# Building a minibinder against the N-terminal strand of a STAS/SEC14 protein

A phenylalanine, the site's only aromatic residue, sits in a loop just past the first strand of our target, a STAS/SEC14 domain-containing protein from Hymenobacteraceae.

The target sequence: MRTELINAFGNVYLTITLDQENRWIHAQWQGYSTEDSIKTGIEAYTQLLEQGDFHSILVDTRLIIGSWNHSLDWILEEWAPQAARAGLQYYAMVVQPETFAEASADAFYEQVRYFKAKVFDDIEAAENWLMRRSNWLQSRSFKFA

The starting minibinder, 91 residues long: DDEVFKRLRELALEKFSEIVKELEKKHGKELKVAPRIIIEEIGENEYLLSFSPDPLDEEAEKVLIEEGLFKKKYKDIYDKNGKLLKSLKAQ

Predicted starting complex, target first:
């Protein structure tokens, strides 16, 4: 399953796919973002969390251009508790070092509550971290829900 | 998948352009309106295309409000070849 969100210039700014084998949502952002585009995109993959089949998300921000600090308050204060209630447990973010978007990710990581989050500069490391946590959840969490 | 999504993106932009051109003709002026597009694969051969007009200035916003199109969301289901399967109720 794949979803694309297209900006006002006709360019894809978010691609969402379900990784059925590893049981995580994969969200790949690219280009510039606005408060509206971030909210719309995050709401799109939050709906997938609400279906109850997935509890982990891999958020790839390496292709983001510019800061997304403008959305931090909404993400931390409004979205994060909603995401946890929807079943999000593990959140891995991949960043491109030495970018304004990395600085936003660091601010997010320092403040995020309600679920386990970690920031990586290597997508394989992020995937490995999720695999150890996601596979444990798939094998165990349905027994204790 | 990439080819299907490219086809549907182009179809969405073309349909949106037609809507804007009709409004510009009716109101006798150029309107600064951009598309907001989401394309979802919802089945093996079913794709949900959601789009809405996004006004870029107050003049465009006024026209969209007057036409009942402000924040209106169009939802249509297409197959992989771009054939319309179903139109969902507009909001």

Every structure and outcome here was computed, with nothing measured at the bench.

At the start, the binder's first strand paired with the target's, with binder Ile37, Ile39 and Glu41 making backbone hydrogen bonds to target Ile6, Glu4 and Arg2, respectively. The binder's first helix lay against the same stretch. Each step below altered the incumbent, meaning the best design so far, and was compared with it.

## Step 1: p.Glu40Gln and p.Leu56Phe

The p.Glu40Gln and p.Leu56Phe variant showed improved predicted binding and became the incumbent. On the binder's first strand, Gln40 rested against target Thr3 as glutamate had, while loop position 56 made no lasting target contact with either side chain. These contacts did not explain the gain, and neither substitution could be credited alone.

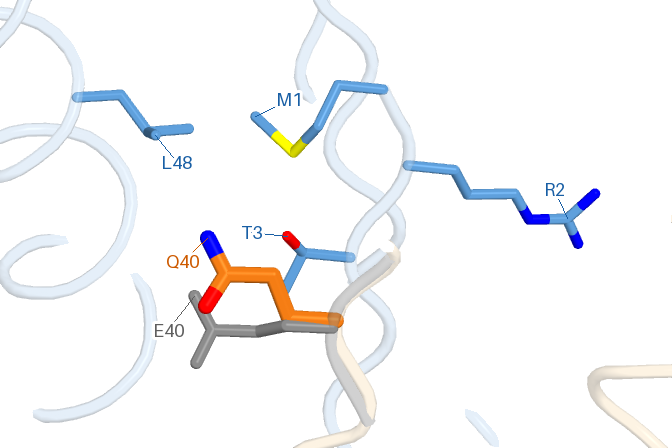
The p.Glu40Gln substitution near target Met1, Arg2, Thr3 and Leu48, with the old side chain gray, the new one orange and target residues blue. Here and below, any dashes link polar atoms that lie close in one sampled model; some don't hold up in repeat predictions, and the text doesn't count them.

## Step 2: p.Arg36Glu

For p.Arg36Glu, the prediction was strongly unfavorable. Arg36, on the binder's first strand, had formed a salt bridge with target Asp36, whereas glutamate found no steady partner. Binder Asp54 no longer sat near that aspartate, but any relief from repulsion was apparently outweighed by losing the bridge.

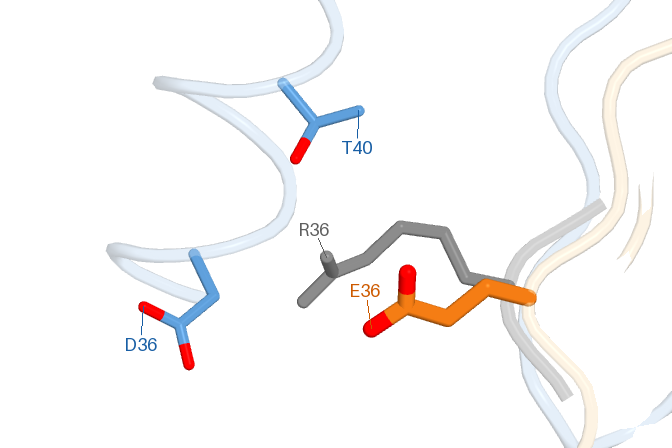
The p.Arg36Glu substitution with target Asp36 and Thr40.

## Step 3: p.Pro35Leu

Applied to this binder, p.Pro35Leu was predicted to be highly detrimental. Pro35, in the same strand, had grazed target Asn7 and Ala8, and leucine added only a brush with Ile6. The contacts offered little explanation, though proline's rigid ring may have held the strand in a useful shape.

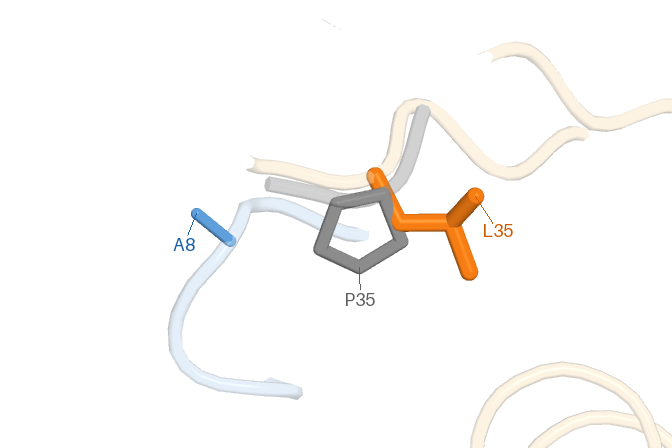
The p.Pro35Leu substitution beside target Ala8.

## Step 4: p.Glu41Trp

The p.Glu41Trp variant showed sharply reduced binding in the model. Tryptophan kept this strand position's backbone hydrogen bond to target Arg2 and added packing against target Met1, while binder Pro35 settled against target Ala8. The extra contact did not pay, perhaps because an acid suited the neighborhood of Arg2 better.

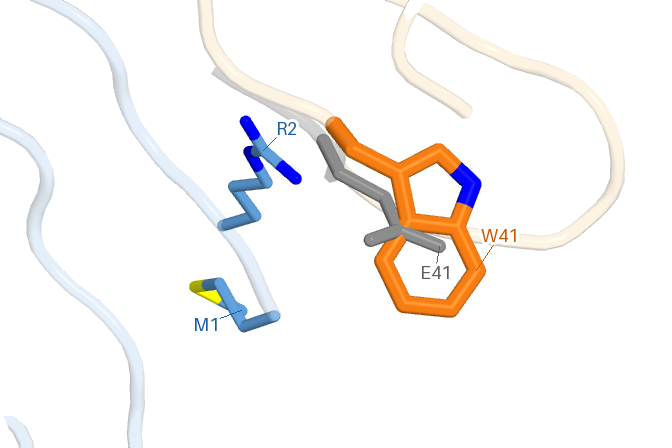
The p.Glu41Trp substitution with target Met1 and Arg2.

## Step 5: p.Glu41Met

For p.Glu41Met, the computed effect was unfavorable, though less so than for tryptophan. Methionine likewise retained the backbone bond to target Arg2 and leaned on Met1. Both hydrophobic replacements removed a negative charge, a plausible shared cost, and tryptophan's bulk may have added to it.

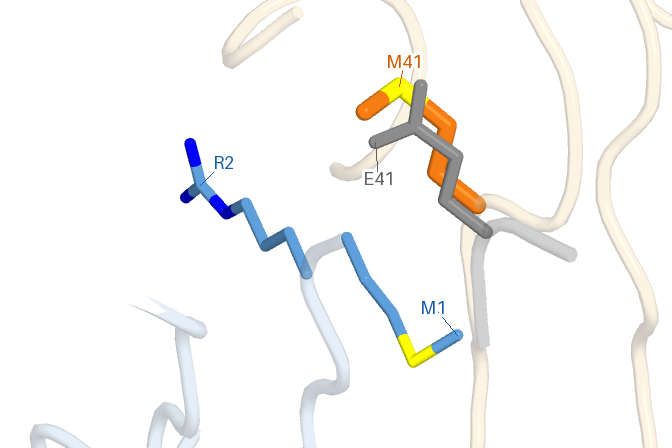
The p.Glu41Met substitution with target Met1 and Arg2.

## Step 6: p.Arg9Gln

The p.Arg9Gln substitution was predicted to be highly beneficial, and this variant became the incumbent. Arg9, in the binder's first helix, had formed a salt bridge with target Glu4 and packed against Ile6 and Val12. Glutamine kept only the Ile6 contact, but added a hydrogen bond to the backbone of target Gly10.

Elsewhere, binder Asp54 and Phe56 came to rest on target Ala8, and Asp54 left the like charge of target Asp36, although binder Asp2 now lay near target Glu4. The shorter, neutral side chain may have let the binder seat better against the target's loop.

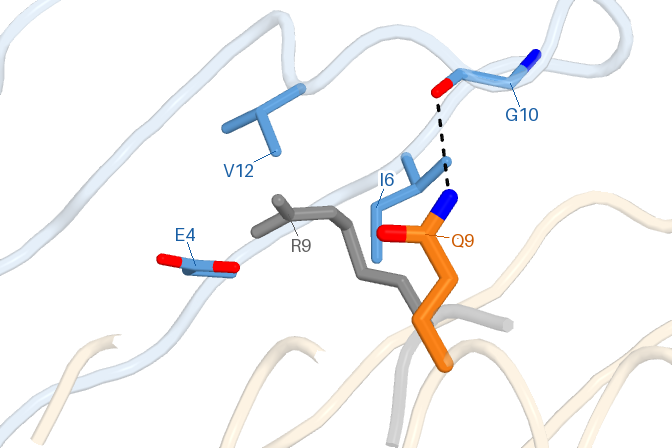
The p.Arg9Gln substitution with target Glu4, Ile6, Gly10 and Val12.

## Step 7: p.Ile39Ser and p.Glu41Asp

The p.Ile39Ser and p.Glu41Asp variant showed greatly reduced predicted binding, and could not be placed reliably on the target. In the incumbent, Ile39 had bonded to the backbone of target Glu4 and packed on Ile6, while Glu41 hydrogen-bonded to Arg2 and lay against Met1. Serine and aspartate generally favor strands less, so the pairing may have weakened, but their separate effects were unknown.

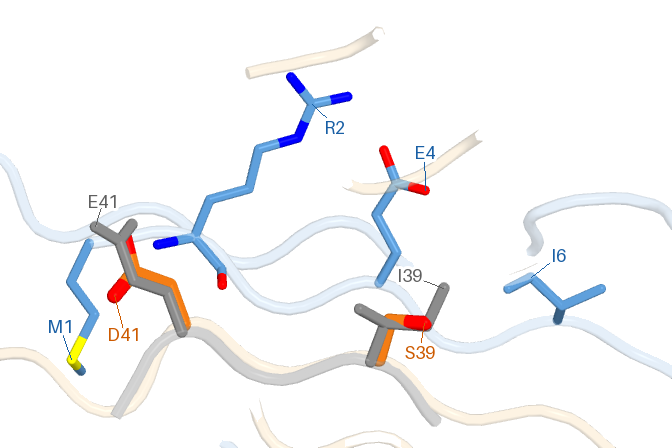
The p.Ile39Ser and p.Glu41Asp variant laid onto the earlier design's pose, with target Met1, Arg2, Glu4 and Ile6.

## Step 8: p.Asp54Ala

For p.Asp54Ala, the modelled outcome was unfavorable. Asp54, on the binder's second strand, had packed against target Ala8, which alanine scarcely reached. The smaller side chain probably left that loop less well supported.

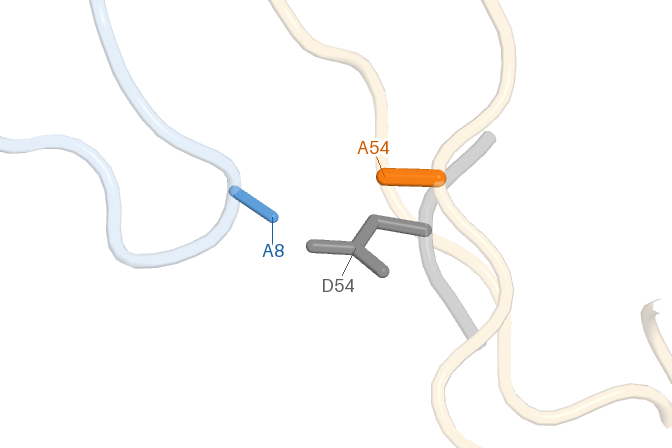
The p.Asp54Ala substitution beside target Ala8.

## Step 9: p.Asp2Asn

Applied to the incumbent, p.Asp2Asn was predicted to be roughly neutral and was not kept. In the binder's first helix, Asp2 had formed a salt bridge with target Arg2 while sitting near the like charge of Glu4. Asparagine only skimmed both, so the lost attraction and lost repulsion may have cancelled.

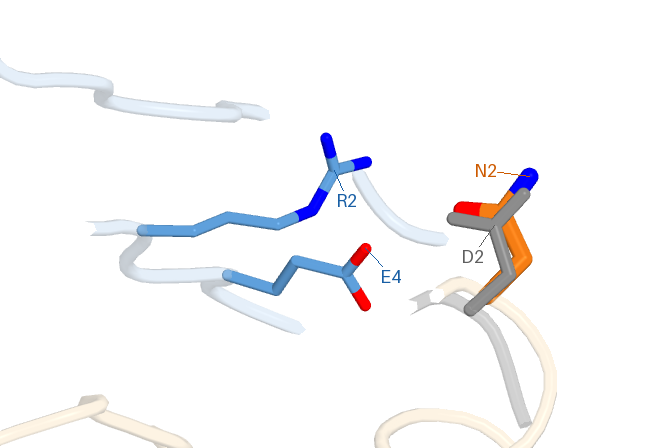
The p.Asp2Asn substitution with target Arg2 and Glu4.

## Step 10: p.Gln40Lys and p.Phe56Val

The p.Gln40Lys and p.Phe56Val variant showed far weaker predicted binding, with no trustworthy bound arrangement. Binder Gln40 had rested on target Thr3, and binder Phe56 on target Ala8 and Phe9. Lysine brought positive charge near target Arg2 and valine removed an aromatic surface, so either or both could have been responsible.

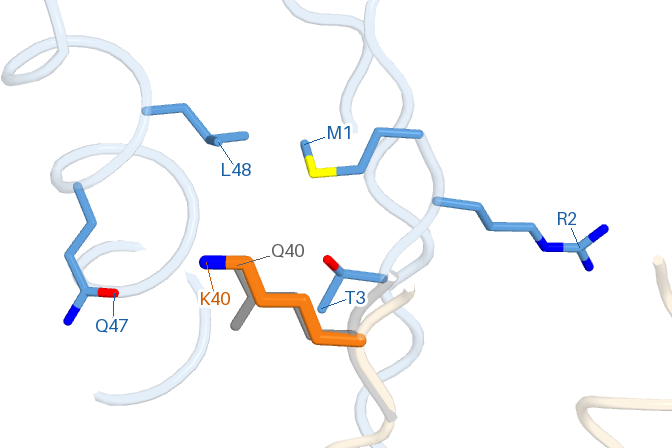
The p.Gln40Lys substitution near target Met1, Arg2, Thr3, Gln47 and Leu48.

## Step 11: p.Lys6Arg

For p.Lys6Arg, the prediction was favorable, making this variant the incumbent. Lys6, in the binder's first helix, had held no lasting target contact. Arginine formed a salt bridge with target Glu4, the partner given up in step 6. Its longer reach and broad guanidinium group apparently gained more than proximity to target Arg2 cost.

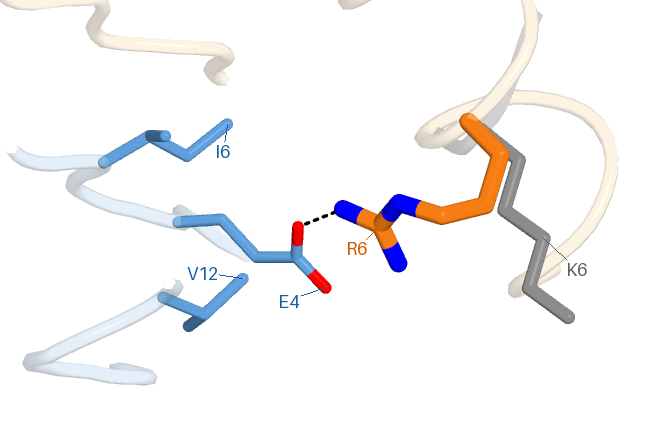
The p.Lys6Arg substitution with target Glu4, Ile6 and Val12.

## Step 12: p.Glu61Met

The p.Glu61Met substitution was predicted to be neutral for binding, and the incumbent stayed. Neither side chain engaged the target from this spot in the binder's second helix.

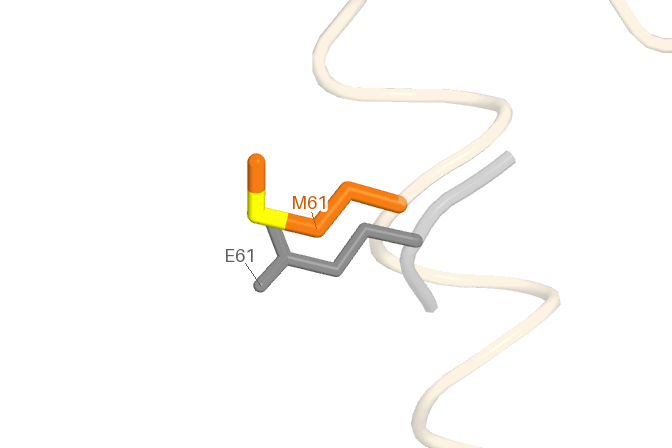
The p.Glu61Met substitution, with no target residue close enough to draw.

## Step 13: p.Arg6Leu

The p.Arg6Leu variant showed reduced binding in the model. Leucine escaped the like charge of target Arg2, but lost the salt bridge to Glu4 and gained no steady contact. This supported the idea that the bridge was worth its nearby repulsion.

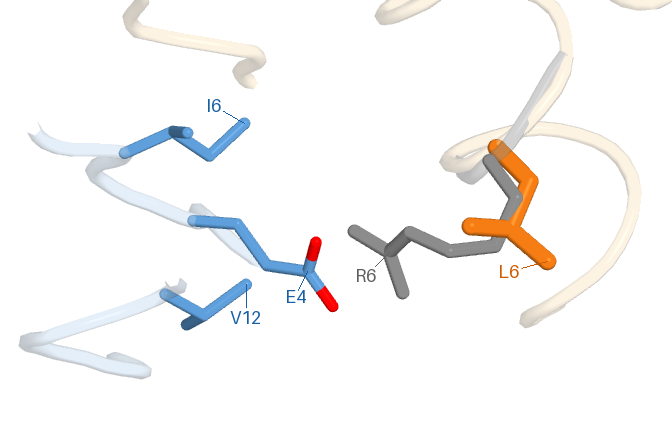
The p.Arg6Leu substitution with target Glu4, Ile6 and Val12.

## Step 14: p.Lys62Arg

For p.Lys62Arg, there was essentially no computed effect, and it was not adopted. The swap preserved the charge at a position in the binder's second helix where neither residue engaged the target.

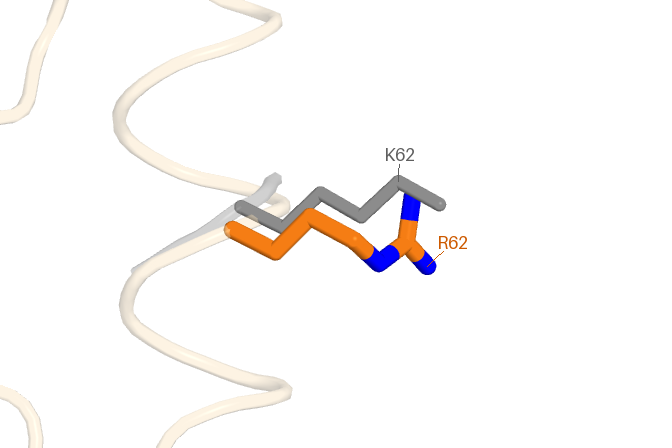
The p.Lys62Arg substitution, with no target residue close enough to draw.

## Step 15: p.Ala34Gly and p.Gly43Ala

Applied together, p.Ala34Gly and p.Gly43Ala were predicted to be about neutral, leaving the incumbent in place. In the binder's first strand, glycine at 34 reduced packing on target Ala8 to a light touch. Position 43 had no stable target contact before or after.

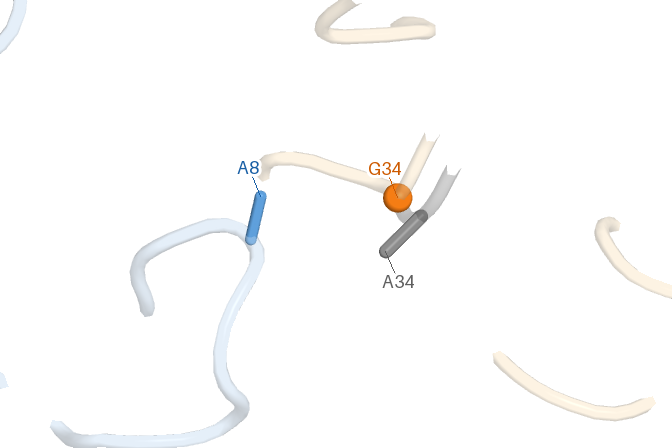
The p.Ala34Gly substitution beside target Ala8.

## Step 16: p.Ala34Gly

The variant with p.Ala34Gly alone showed largely unchanged predicted binding and was set aside. Contact with target Ala8 thinned again, suggesting that the alanine's methyl group contributed little.

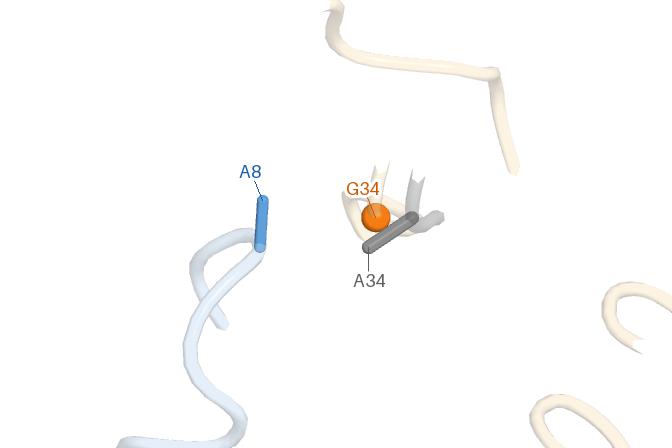
The lone p.Ala34Gly substitution beside target Ala8.

## Step 17: p.Gly43Ala

For p.Gly43Ala alone, the model indicated no real effect, so it too was dropped. Alanine just brushed target Met1, where glycine had no steady contact. The neutral result in step 15 therefore did not appear to hide opposing effects.

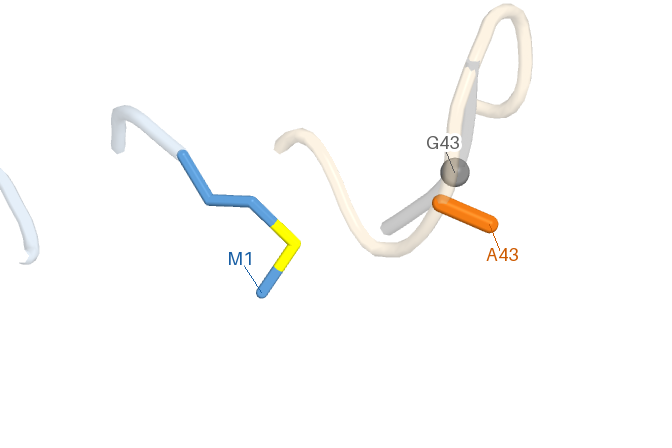
The p.Gly43Ala substitution beside target Met1.

## Step 18: p.Arg6Glu

Applied to this binder, p.Arg6Glu was predicted to be detrimental. Glutamate lost the salt bridge with target Glu4 and formed none with target Arg2. Like lysine and leucine here, it held no lasting contact, which probably explains why arginine outdid all three.

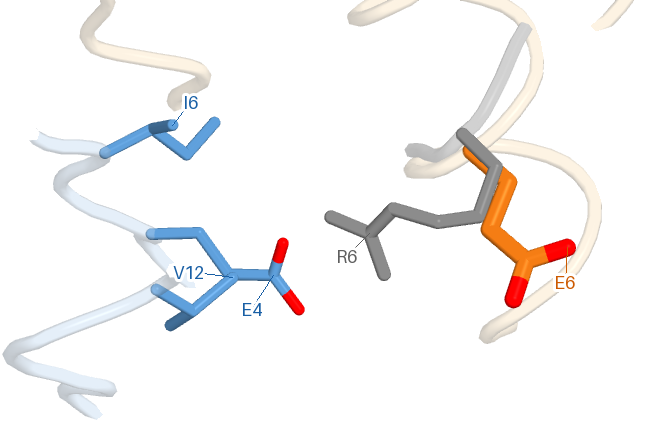
The p.Arg6Glu substitution with target Glu4, Ile6 and Val12.

## What this target wants

The best design was the incumbent from step 11, carrying p.Lys6Arg, p.Arg9Gln, p.Glu40Gln and p.Leu56Phe. It had a confidently modelled interface and far better predicted binding than the start.

Its sequence: DDEVFRRLQELALEKFSEIVKELEKKHGKELKVAPRIIIQEIGENEYLLSFSPDPFDEEAEKVLIEEGLFKKKYKDIYDKNGKLLKSLKAQ

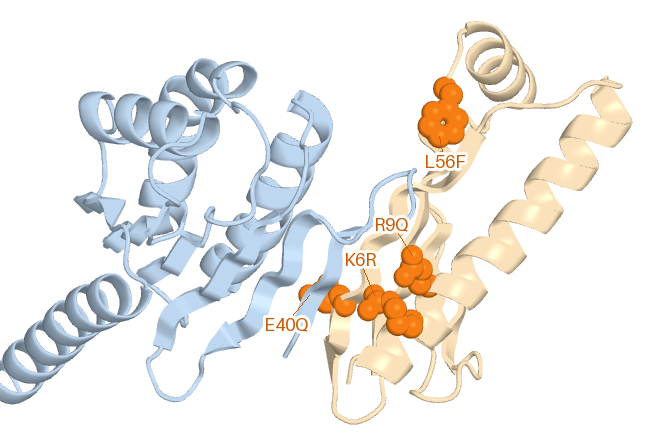
The final complex, with the target pale blue, the binder pale orange and side chains that differ from the start as orange spheres.

The predictions favored a binder strand paired with the target's through Ile37, Ile39 and Glu41, with Ile38 against target Leu5, Pro35 retained and Arg36 reaching target Asp36. From the helix, they favored arginine at 6 for target Glu4 and neutral glutamine at 9 for the Gly10 backbone, while Phe5 packed on target Arg2 and Glu4. Binder Asp54 supported target Ala8. Gln40 and Phe56 covered target Thr3 and the Ala8–Phe9 loop, respectively, though they were only tested together. Binder positions 2, 34, 43, 61 and 62 tolerated the substitutions tried.

The predictions argued against an acid at binder position 6 or 36, leucine at 6 or 35, large hydrophobic residues at 41 and alanine at 54. They also strongly disfavored Ser39 combined with Asp41, and Lys40 combined with Val56.